User: The target is DNA gyrase inhibitor.

Target sequence: MALLIVERPAKKLVSYRVVGPYQESIHSGFQQLMKWAARHHQPQNEWLTWFHDNPDTTPAEALRADPSVCVADNFILDDAEGLTLQTLPGGTYAAYHTTITDGNFEKAWREFYSQLLASTSYRPDGKACFEHYLSDGSKNGIWEVVFYQSVEKIPAIR

Starting minibinder sequence: MRRRRSPEGLDEDDQAALIMSLYRFERGDPSDEELEAKLRRIADRYFKERGFSPEEREVLFREALKRFRRWRRR

Folding the sequences together gives this model.
């Protein structure tokens, strides 16, 4: 498990916005998105969930997220049954590569933030917070993922 | 004495997550007073959902606040 500070370019996304408890809503959103992708695009793309609300402060029924797939910069979305085209902001991110085998994503996110706080001179800056899926653990329970949090450097005081 | 209370309720990972939650979805530069008030609201909800009593939640909040203030002084 390694935390890195990286630069990412902005990415164009096709997203299916979901609202509600994340354990239910995100899966449903990916089902819609995967159905679209099977008709229109190839499986080589980055698949991610862009979170917009904190489960610790937002009621579960109001939680917003965007199940998403990265597309080319010149992609045109022309039959958008519930889908939207948007831009994931580029910039500086903390990246945390981990493998989850017990289904406990919440614990893994806490470990990520523990390392960010203790081991870096960066803090979240509110631009974007997302999971990038390197494997589909929906059947075997093994998720290889990268957690991303947009960050800014904390000024050094001398 | 409650059998469900965990002695590890003051896990360093929980503290870090609470502190980072102050910034995850926040743009701008809030004052320390605004950040501390937000930490209280976040921590209280976080520990209440985990079954901690009001007295326990106050202790846990004060531990998180100490760490936040120490981290802010760097």
């Amino acid at each position: 498990m390694a935390l890195l500070i990286v630069e990412r370019p902005a990415k164009k996304l096709v997203s299916y916005r979901v609202v509600g408890p994340y354990q239910e809503s995100i899966h449903s959103g990916f089902q819609q998105l995967m159905k679209w992708a099977a008709r229109h695009h190839q499986p080589q793309n980055e698949w991610l969930t862009w979170f917009h609300d904190n489960p610790d402060t937002t009621p579960a029924e109001a939680l917003r997220a965007d199940p998403s797939v990265c597309v080319a910069d010149n992609f045109i979305l022309d039959d958008a049954e519930g889908l939207t085209l948007q831009t994931l902001p580029g910039g500086t991110y903390a990246a945390y590569h981990t493998t989850i085998t017990d289904g406990n994503f919440e614990k893994a996110w806490r470990e990520f933030y523990s390392q960010l706080l203790a081991s870096t001179s960066y803090r979240p800056d509110g631009k974007a917070c997302f999971e990038h899926y390197l494997s589909d653990g929906s059947k075997n329970g093994i998720w290889e993922v990268v957690f991303y949090q947009s960050v800014e450097k904390i000024p050094a005081i001398r | 004495m409650r059998r469900r209370r965990s002695p590890e309720g003051l896990d360093e990972d929980d503290q870090a997550a609470l502190i980072m939650s102050l910034y995850r979805f926040e743009r701008g530069d809030p004052s320390d007073e605004e950040l501390e008030a937000k930490l209280r609201r976040i921590a209280d909800r976080y520990f209440k959902e985990r079954g901690f009593s009001p007295e326990e939640r106050e202790v846990l909040f004060r531990e998180a606040l100490k760490r936040f203030r120490r981290w802010r002084r760097r």

All structures and binding outcomes here are computed, not measured.

In the first round, what comes of giving the binder isoleucine in place of Glu26 and tyrosine in place of Trp71?

Reply: Glu26, in a loop, grazes the target's Asp125 and Gly126, while Trp71, in helix 3, rests against its Leu117, Arg123 and Ile154. The pair is predicted to weaken binding greatly. No reliable bound structure emerges, and the two substitutions' effects cannot be separated here.

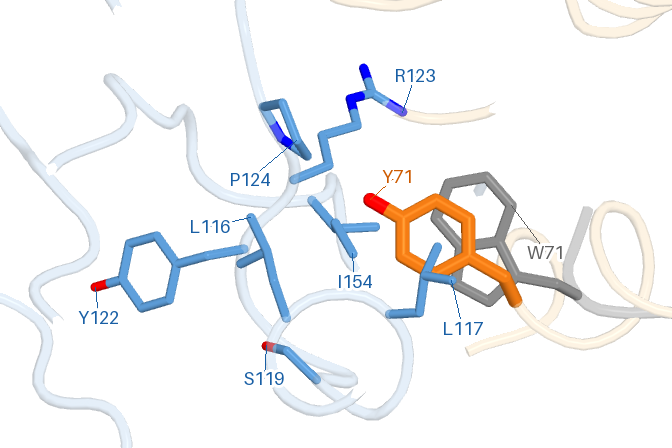
Tyrosine (orange) in place of Trp71 (gray) is shown with target residues (blue) including Leu117, Arg123 and Ile154. Dashes in these pictures mark polar contacts in a single prediction; only those that persist from model to model count as bonds in the text.

User: What about isoleucine in place of Glu26 alone?

Reply: Glu26 only brushes the target's Asp125 and Gly126, yet predicted affinity is far lower than for the starting design. Isoleucine grazes the same residues and Pro124. The binder's Met20 and Ser21 gain contacts, but its Asp13 and Asp14 lose their bonds to target Ser114 and Arg110, so the cost may be indirect.

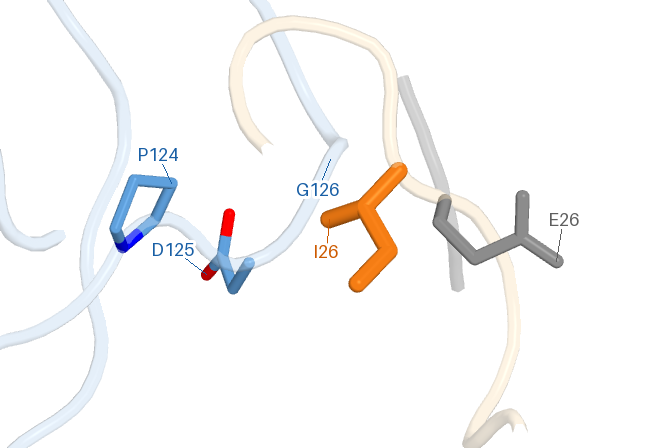
Isoleucine in place of Glu26 is shown beside target Pro124, Asp125 and Gly126.

User: And lysine in place of Tyr23, with leucine in place of Ile42?

Reply: Tyr23, in helix 1, lies against target Arg123 and Pro124, with a backbone-to-backbone hydrogen bond to Gly126. Ile42, in helix 2, touches target Thr57. This round is computed to be highly unfavorable, and the binder cannot be placed reliably. Trading an aromatic ring for a positive charge beside Arg123 could be responsible, though neither substitution is isolated.

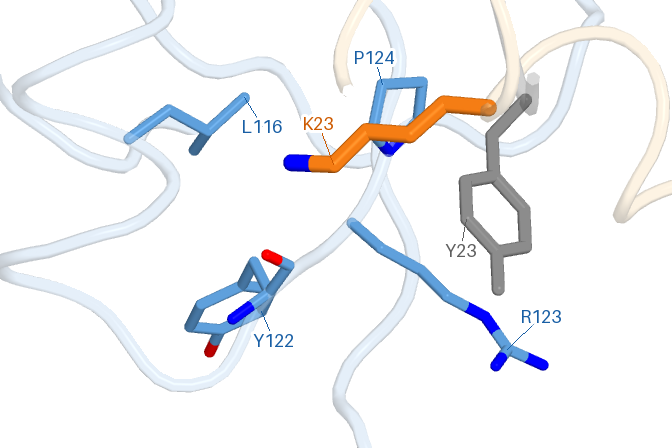
Lysine in place of Tyr23 is overlaid on the earlier pose, near target Arg123 and Pro124.

User: How does tyrosine in place of Trp71 do by itself?

Reply: It replaces the large ring lying against target Leu117, Arg123 and Ile154. Predicted binding is much weaker, with no dependable pose. Tyrosine is smaller and more polar, so it probably covers this largely nonpolar patch less well.

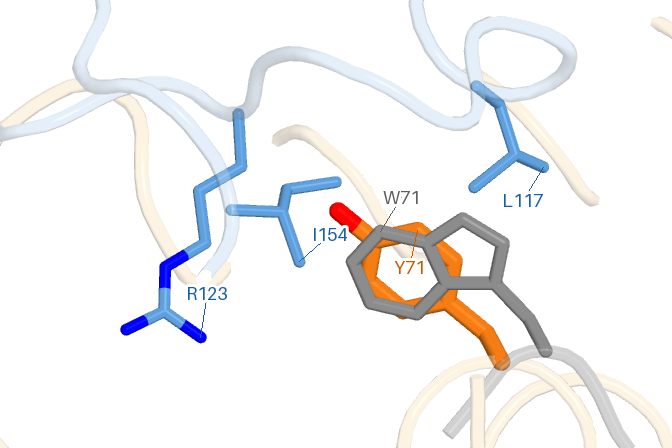
Tyrosine in place of Trp71 appears with target Leu117, Arg123 and Ile154.

User: What about glutamate in place of Trp71 and leucine in place of Arg74?

Reply: Trp71 covers that same patch, and Arg74, the binder's last residue, skims target Ile157. Together the substitutions are predicted to be strongly deleterious. The bound arrangement is uncertain, but a carboxylate would plausibly be a poor replacement for a broad hydrophobic ring.

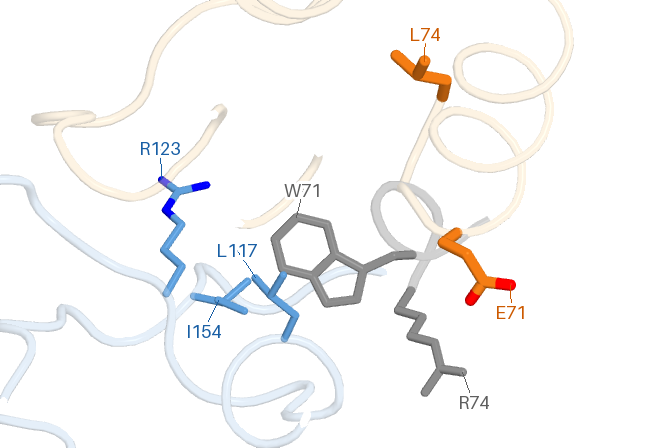
Glutamate in place of Trp71 and leucine in place of Arg74 are shown with target Leu117, Arg123 and Ile154.

User: And lysine in place of Arg67?

Reply: Arg67, in helix 3, lightly touches target Leu117. Predicted affinity is lower with lysine, which keeps the charge but finds no lasting contact. The binder shifts, gaining contacts with target Trp109 and Asn54 while losing bonds to Ser114 and Arg110, which may account for the decline.

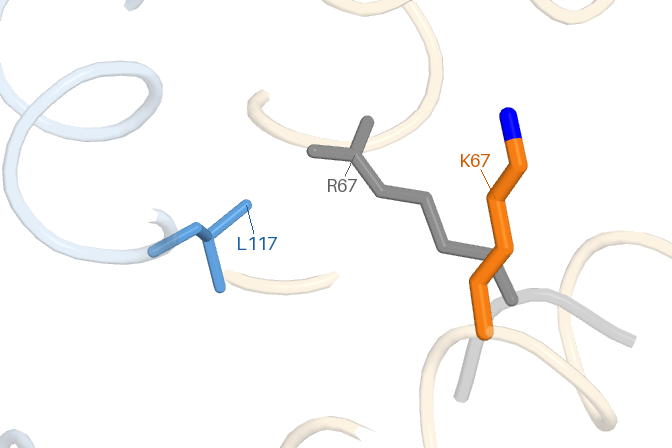
Lysine in place of Arg67 is drawn with target Leu117.

User: What happens with threonine in place of Arg24 and lysine in place of Arg50?

Reply: Arg24, in helix 1, leans on target Tyr113 and hydrogen-bonds to it. Arg50, in helix 2, forms a salt bridge with target Glu106, close to the like-charged Arg110. The pair is computed to be very unfavorable and yields no trustworthy pose. The shorter side chains may fail to reach their partners, though either could be the cause.

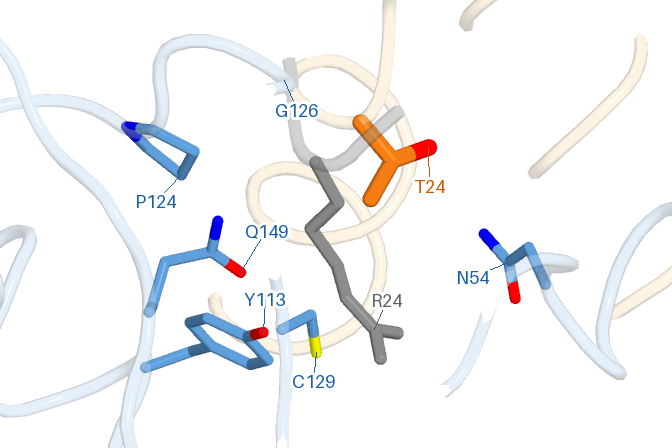
Threonine in place of Arg24 is overlaid on the earlier pose, near target Tyr113 and Cys129.

User: How about aspartate in place of Glu26?

Reply: Glu26 makes only glancing contact with target Asp125 and Gly126. Shortening it is predicted to weaken binding sharply. Aspartate grazes the same residues, and the small changes elsewhere do not explain so large an effect.

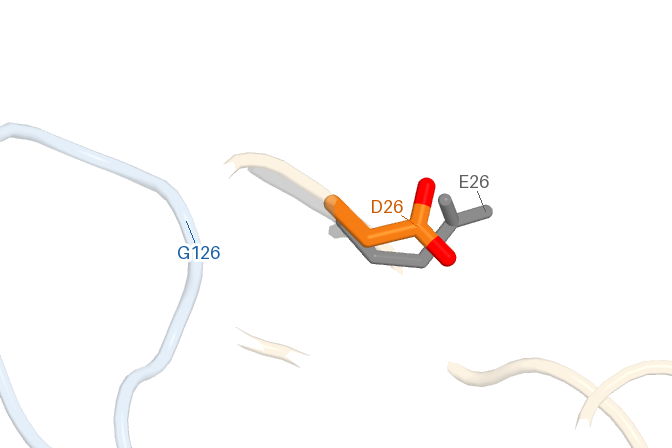
Aspartate in place of Glu26 appears beside target Gly126.

User: And asparagine in place of Asp14?

Reply: Asp14, in helix 1, forms a salt bridge with target Arg110. The substitution is predicted to strengthen binding, making this the best design so far. Asn14 merely brushes Arg110, and binder Arg45 loses a hydrogen bond. However, binder Asp29 now pairs with target Arg123, and binder Arg67 and Trp71 gain contacts with target Leu117. Releasing the salt bridge may let the binder settle better elsewhere.

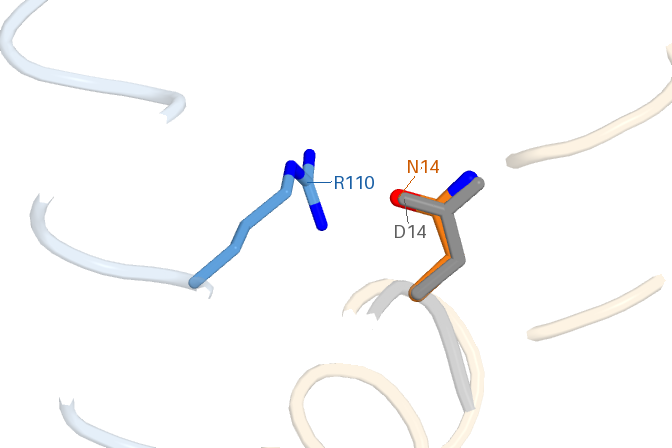
Asparagine in place of Asp14 is shown with target Arg110.

User: Keeping Asn14, what about tyrosine in place of Ala17 and isoleucine in place of Glu26?

Reply: Ala17, in helix 1, touches target Arg110, and Glu26 skims target Asp125 and Gly126. Predicted affinity is higher, so both substitutions are carried forward. Tyr17 lies against target Arg110 and Tyr113 and hydrogen-bonds to Asp56, while Ile26 stays peripheral. The ring plausibly fills space that alanine leaves empty, although this round does not isolate it.

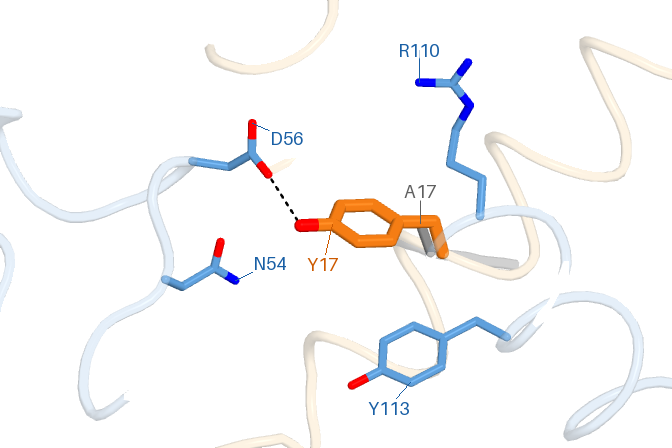
Tyrosine in place of Ala17 is drawn among target Asn54, Asp56, Arg110 and Tyr113.

User: On this design, what does tyrosine in place of Trp71 do?

Reply: Trp71 still sits against target Leu117, Arg123 and Ile154. Predicted binding is far weaker than for the best design so far. Tyrosine keeps Leu117 and Ile154 but loses Arg123, suggesting that it takes the larger ring to span the patch.

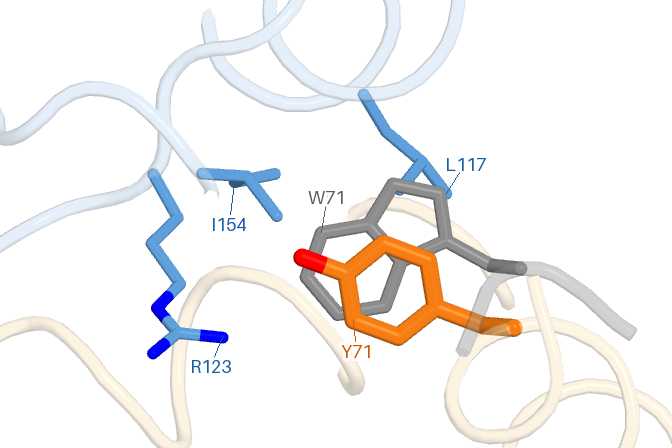
Tyrosine in place of Trp71 is shown near target Leu117, Arg123 and Ile154.

User: And leucine in place of Arg50, with proline in place of Arg74?

Reply: Arg50 now forms salt bridges with target Asp56 and Glu106, near Arg110, and Arg74 grazes target Ile154. The combination is predicted to be highly deleterious. Leu50 has no stable partner, while Pro74 touches target Ile157. The lost salt bridges are the likelier cause, but proline may contribute.

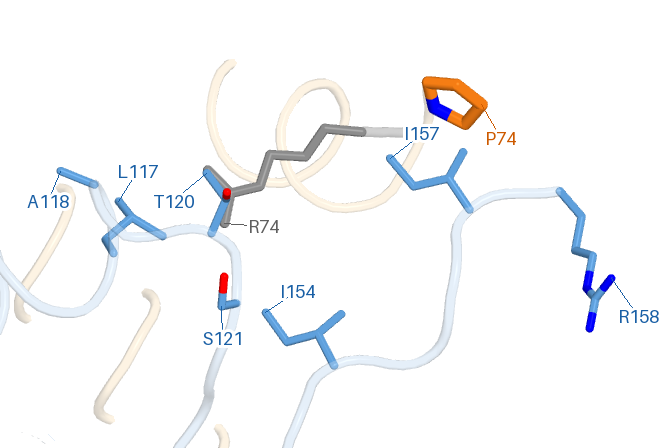
Proline in place of Arg74 appears with target residues including Ile154 and Ile157.

User: What about glutamine in place of Tyr17?

Reply: Tyr17 hydrogen-bonds to target Asp56 and rests on Arg110 and Tyr113. With glutamine, predicted affinity is much lower. It keeps all those partners, so its contacts alone do not explain the drop. A rigid aromatic ring may fill the site better than a flexible amide, and binder Tyr46 also loses touch with target Asp56.

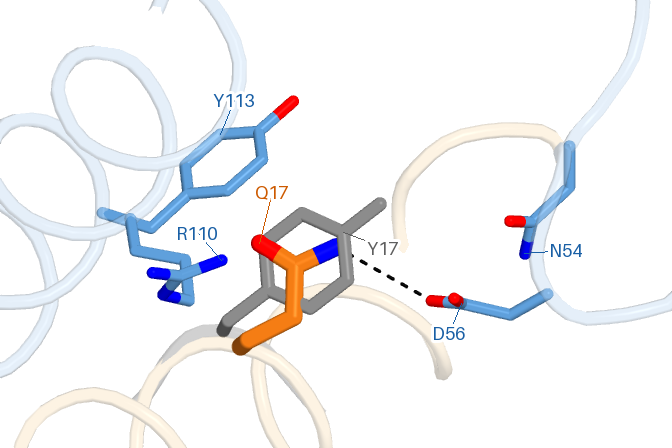
Glutamine in place of Tyr17 is shown among target Asn54, Asp56, Arg110 and Tyr113.

User: How do threonine in place of Ile42 and methionine in place of Arg72 fare?

Reply: Ile42 touches target Thr57, and Arg72, in helix 3, sits near the target's similarly charged Arg123. The pair is computed to be favorable and joins the best design so far. Thr42 still meets Thr57, Met72 has no persistent contact, and binder Arg67 regains target Leu117. Less charge repulsion, a more polar neighbor for Thr57, or both could explain the gain.

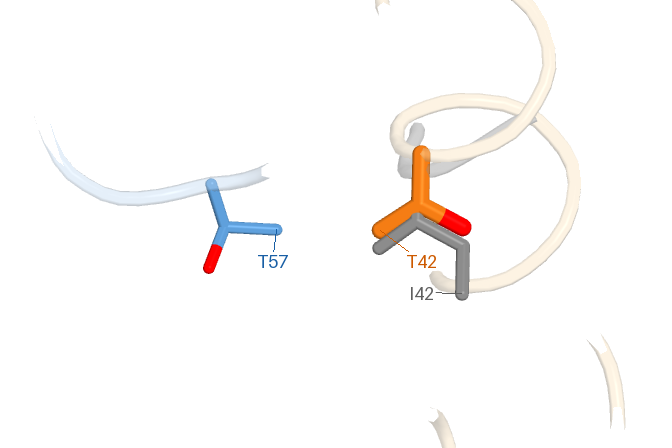
Threonine in place of Ile42 is drawn beside target Thr57.

User: And leucine in place of Ser21?

Reply: Ser21, in helix 1, lightly contacts target Asn54 and Tyr113. Leucine is predicted to weaken binding severely, leaving no reliable pose. There is probably too little room here for a bulky side chain.

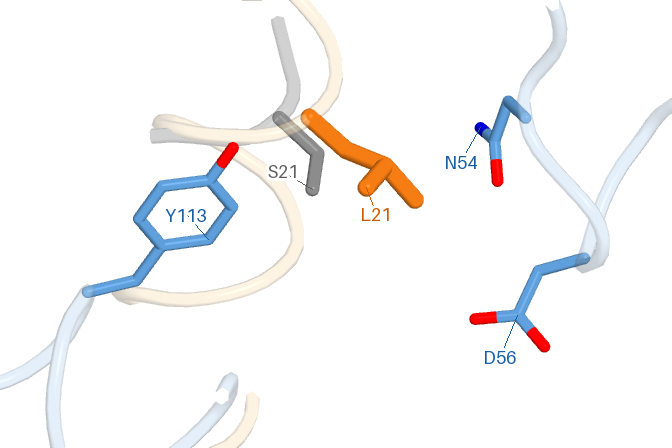
Leucine in place of Ser21 appears with target Asn54, Asp56 and Tyr113.

User: What about isoleucine in place of Thr42 and leucine in place of Phe52?

Reply: Thr42 rests against target Thr57, while Phe52, in a binder loop, has no regular target partner. Predicted binding is weaker. The contacts are essentially unchanged and offer no explanation. The result fits a preference for threonine at position 42, but Phe52 might instead support the binder's own fold.

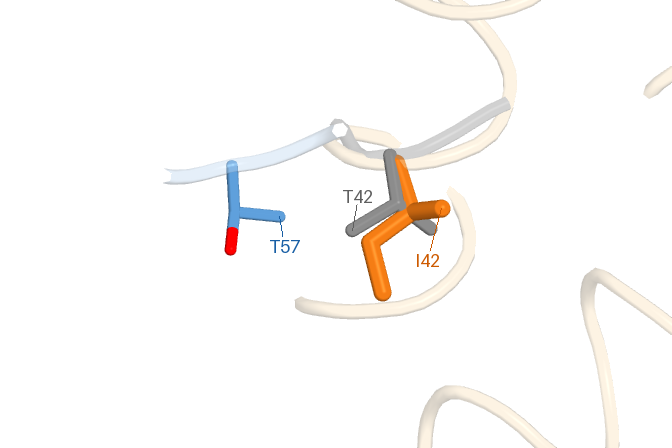
Isoleucine in place of Thr42 is shown beside target Thr57.

User: And phenylalanine in place of Leu10, with glycine in place of Arg73?

Reply: Both are loop residues without lasting target contact. The pair is predicted to be neutral and is not carried forward. Neither new residue engages the target, which probably explains the lack of effect.

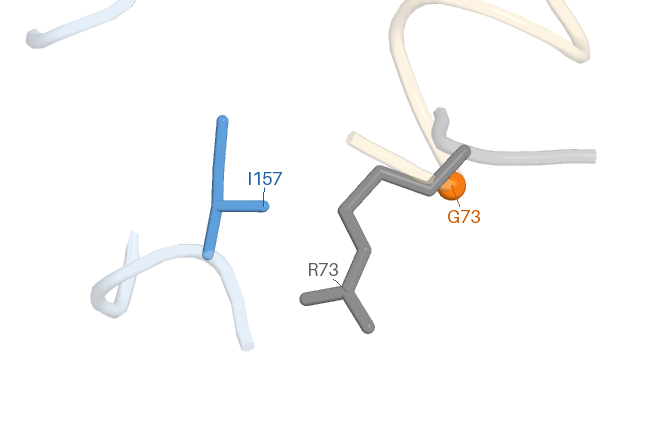
Glycine in place of Arg73 is drawn with target Ile157.

User: What comes of glutamate in place of Gly9 and tyrosine in place of Trp71?

Reply: Gly9, in a loop, has no consistent target contact, while Trp71 covers target Leu117, Arg123 and Ile154. This round is computed to be unfavorable. Glu9 finds no partner, Tyr71 misses Arg123, and binder Ile19 and Arg67 lose target Leu117. The smaller ring is again the likely cause.

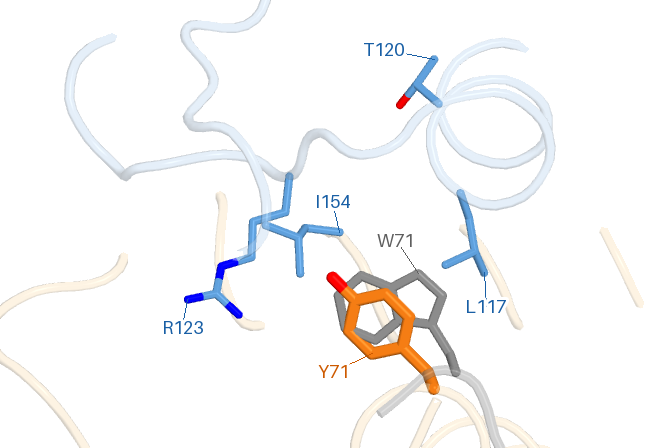
Tyrosine in place of Trp71 appears with target Leu117, Thr120, Arg123 and Ile154.

User: And glutamate in place of Gln15, with tyrosine in place of Trp71?

Reply: Gln15, in helix 1, does not steadily engage the target, and Trp71 covers the same patch as before. Predicted affinity is lower. Glu15 adds no contact and Tyr71 again lacks Arg123, consistent with a preference for tryptophan.

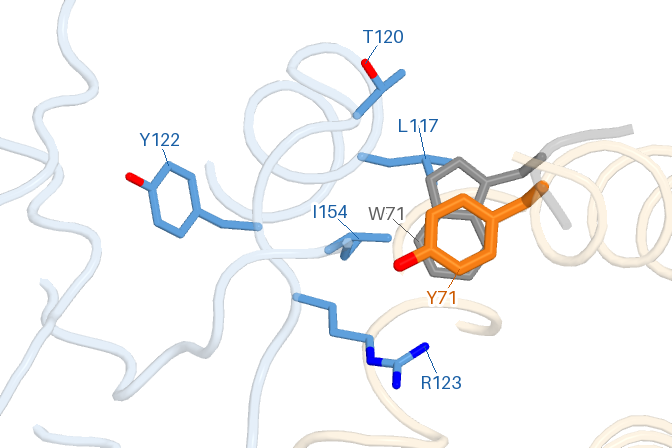
Tyrosine in place of Trp71 is shown with target residues including Leu117, Arg123 and Ile154.

User: Which design is best overall?

Reply: It has asparagine in place of Asp14, tyrosine in place of Ala17, isoleucine in place of Glu26, threonine in place of Ile42 and methionine in place of Arg72. Its predicted binding is far stronger than the starting design's, and its interface is modelled with confidence.

Final sequence: MRRRRSPEGLDEDNQAYLIMSLYRFIRGDPSDEELEAKLRRTADRYFKERGFSPEEREVLFREALKRFRRWMRR

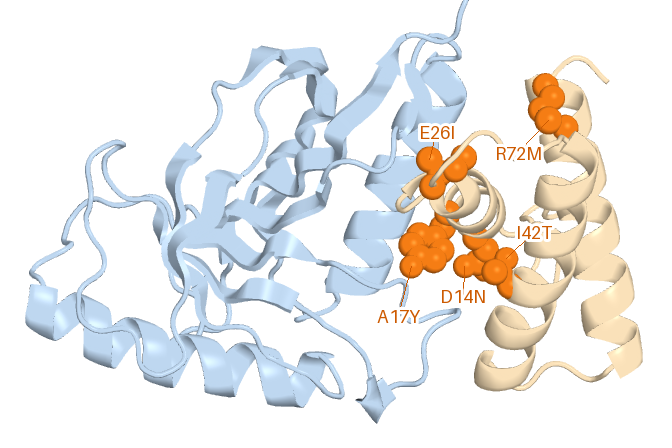
The whole final complex shows the target in pale blue and the binder in pale orange, with side chains that differ from the start as orange spheres.

User: What does this target want from a binder?

Reply: The predictions favor large aromatic side chains at two binder positions: tryptophan at 71, spanning target Leu117, Arg123 and Ile154, and tyrosine at 17, covering target Arg110 and Tyr113 while bonding to Asp56. The binder's Ala16, Ile19 and Met20 add nonpolar contact around target Leu117, and its Phe25 covers target Phe51 through Asn54, though these roles rest on the structure alone.

From paired substitutions, and so less certainly, the predictions favor binder Tyr23 against target Arg123 and Pro124, arginines at 24 and 50 reaching target Tyr113 and Glu106, threonine at 42 and an uncharged residue at 72. Asparagine is preferred to aspartate at 14, despite the lost salt bridge.

They disfavor a smaller ring at 71, glutamine at 17, bulk at 21 and lysine at 67. Position 26 calls for caution despite its light contacts: isoleucine or aspartate alone is predicted to weaken the starting design's binding greatly, and isoleucine is favored only in a design that also carries Asn14 and Tyr17.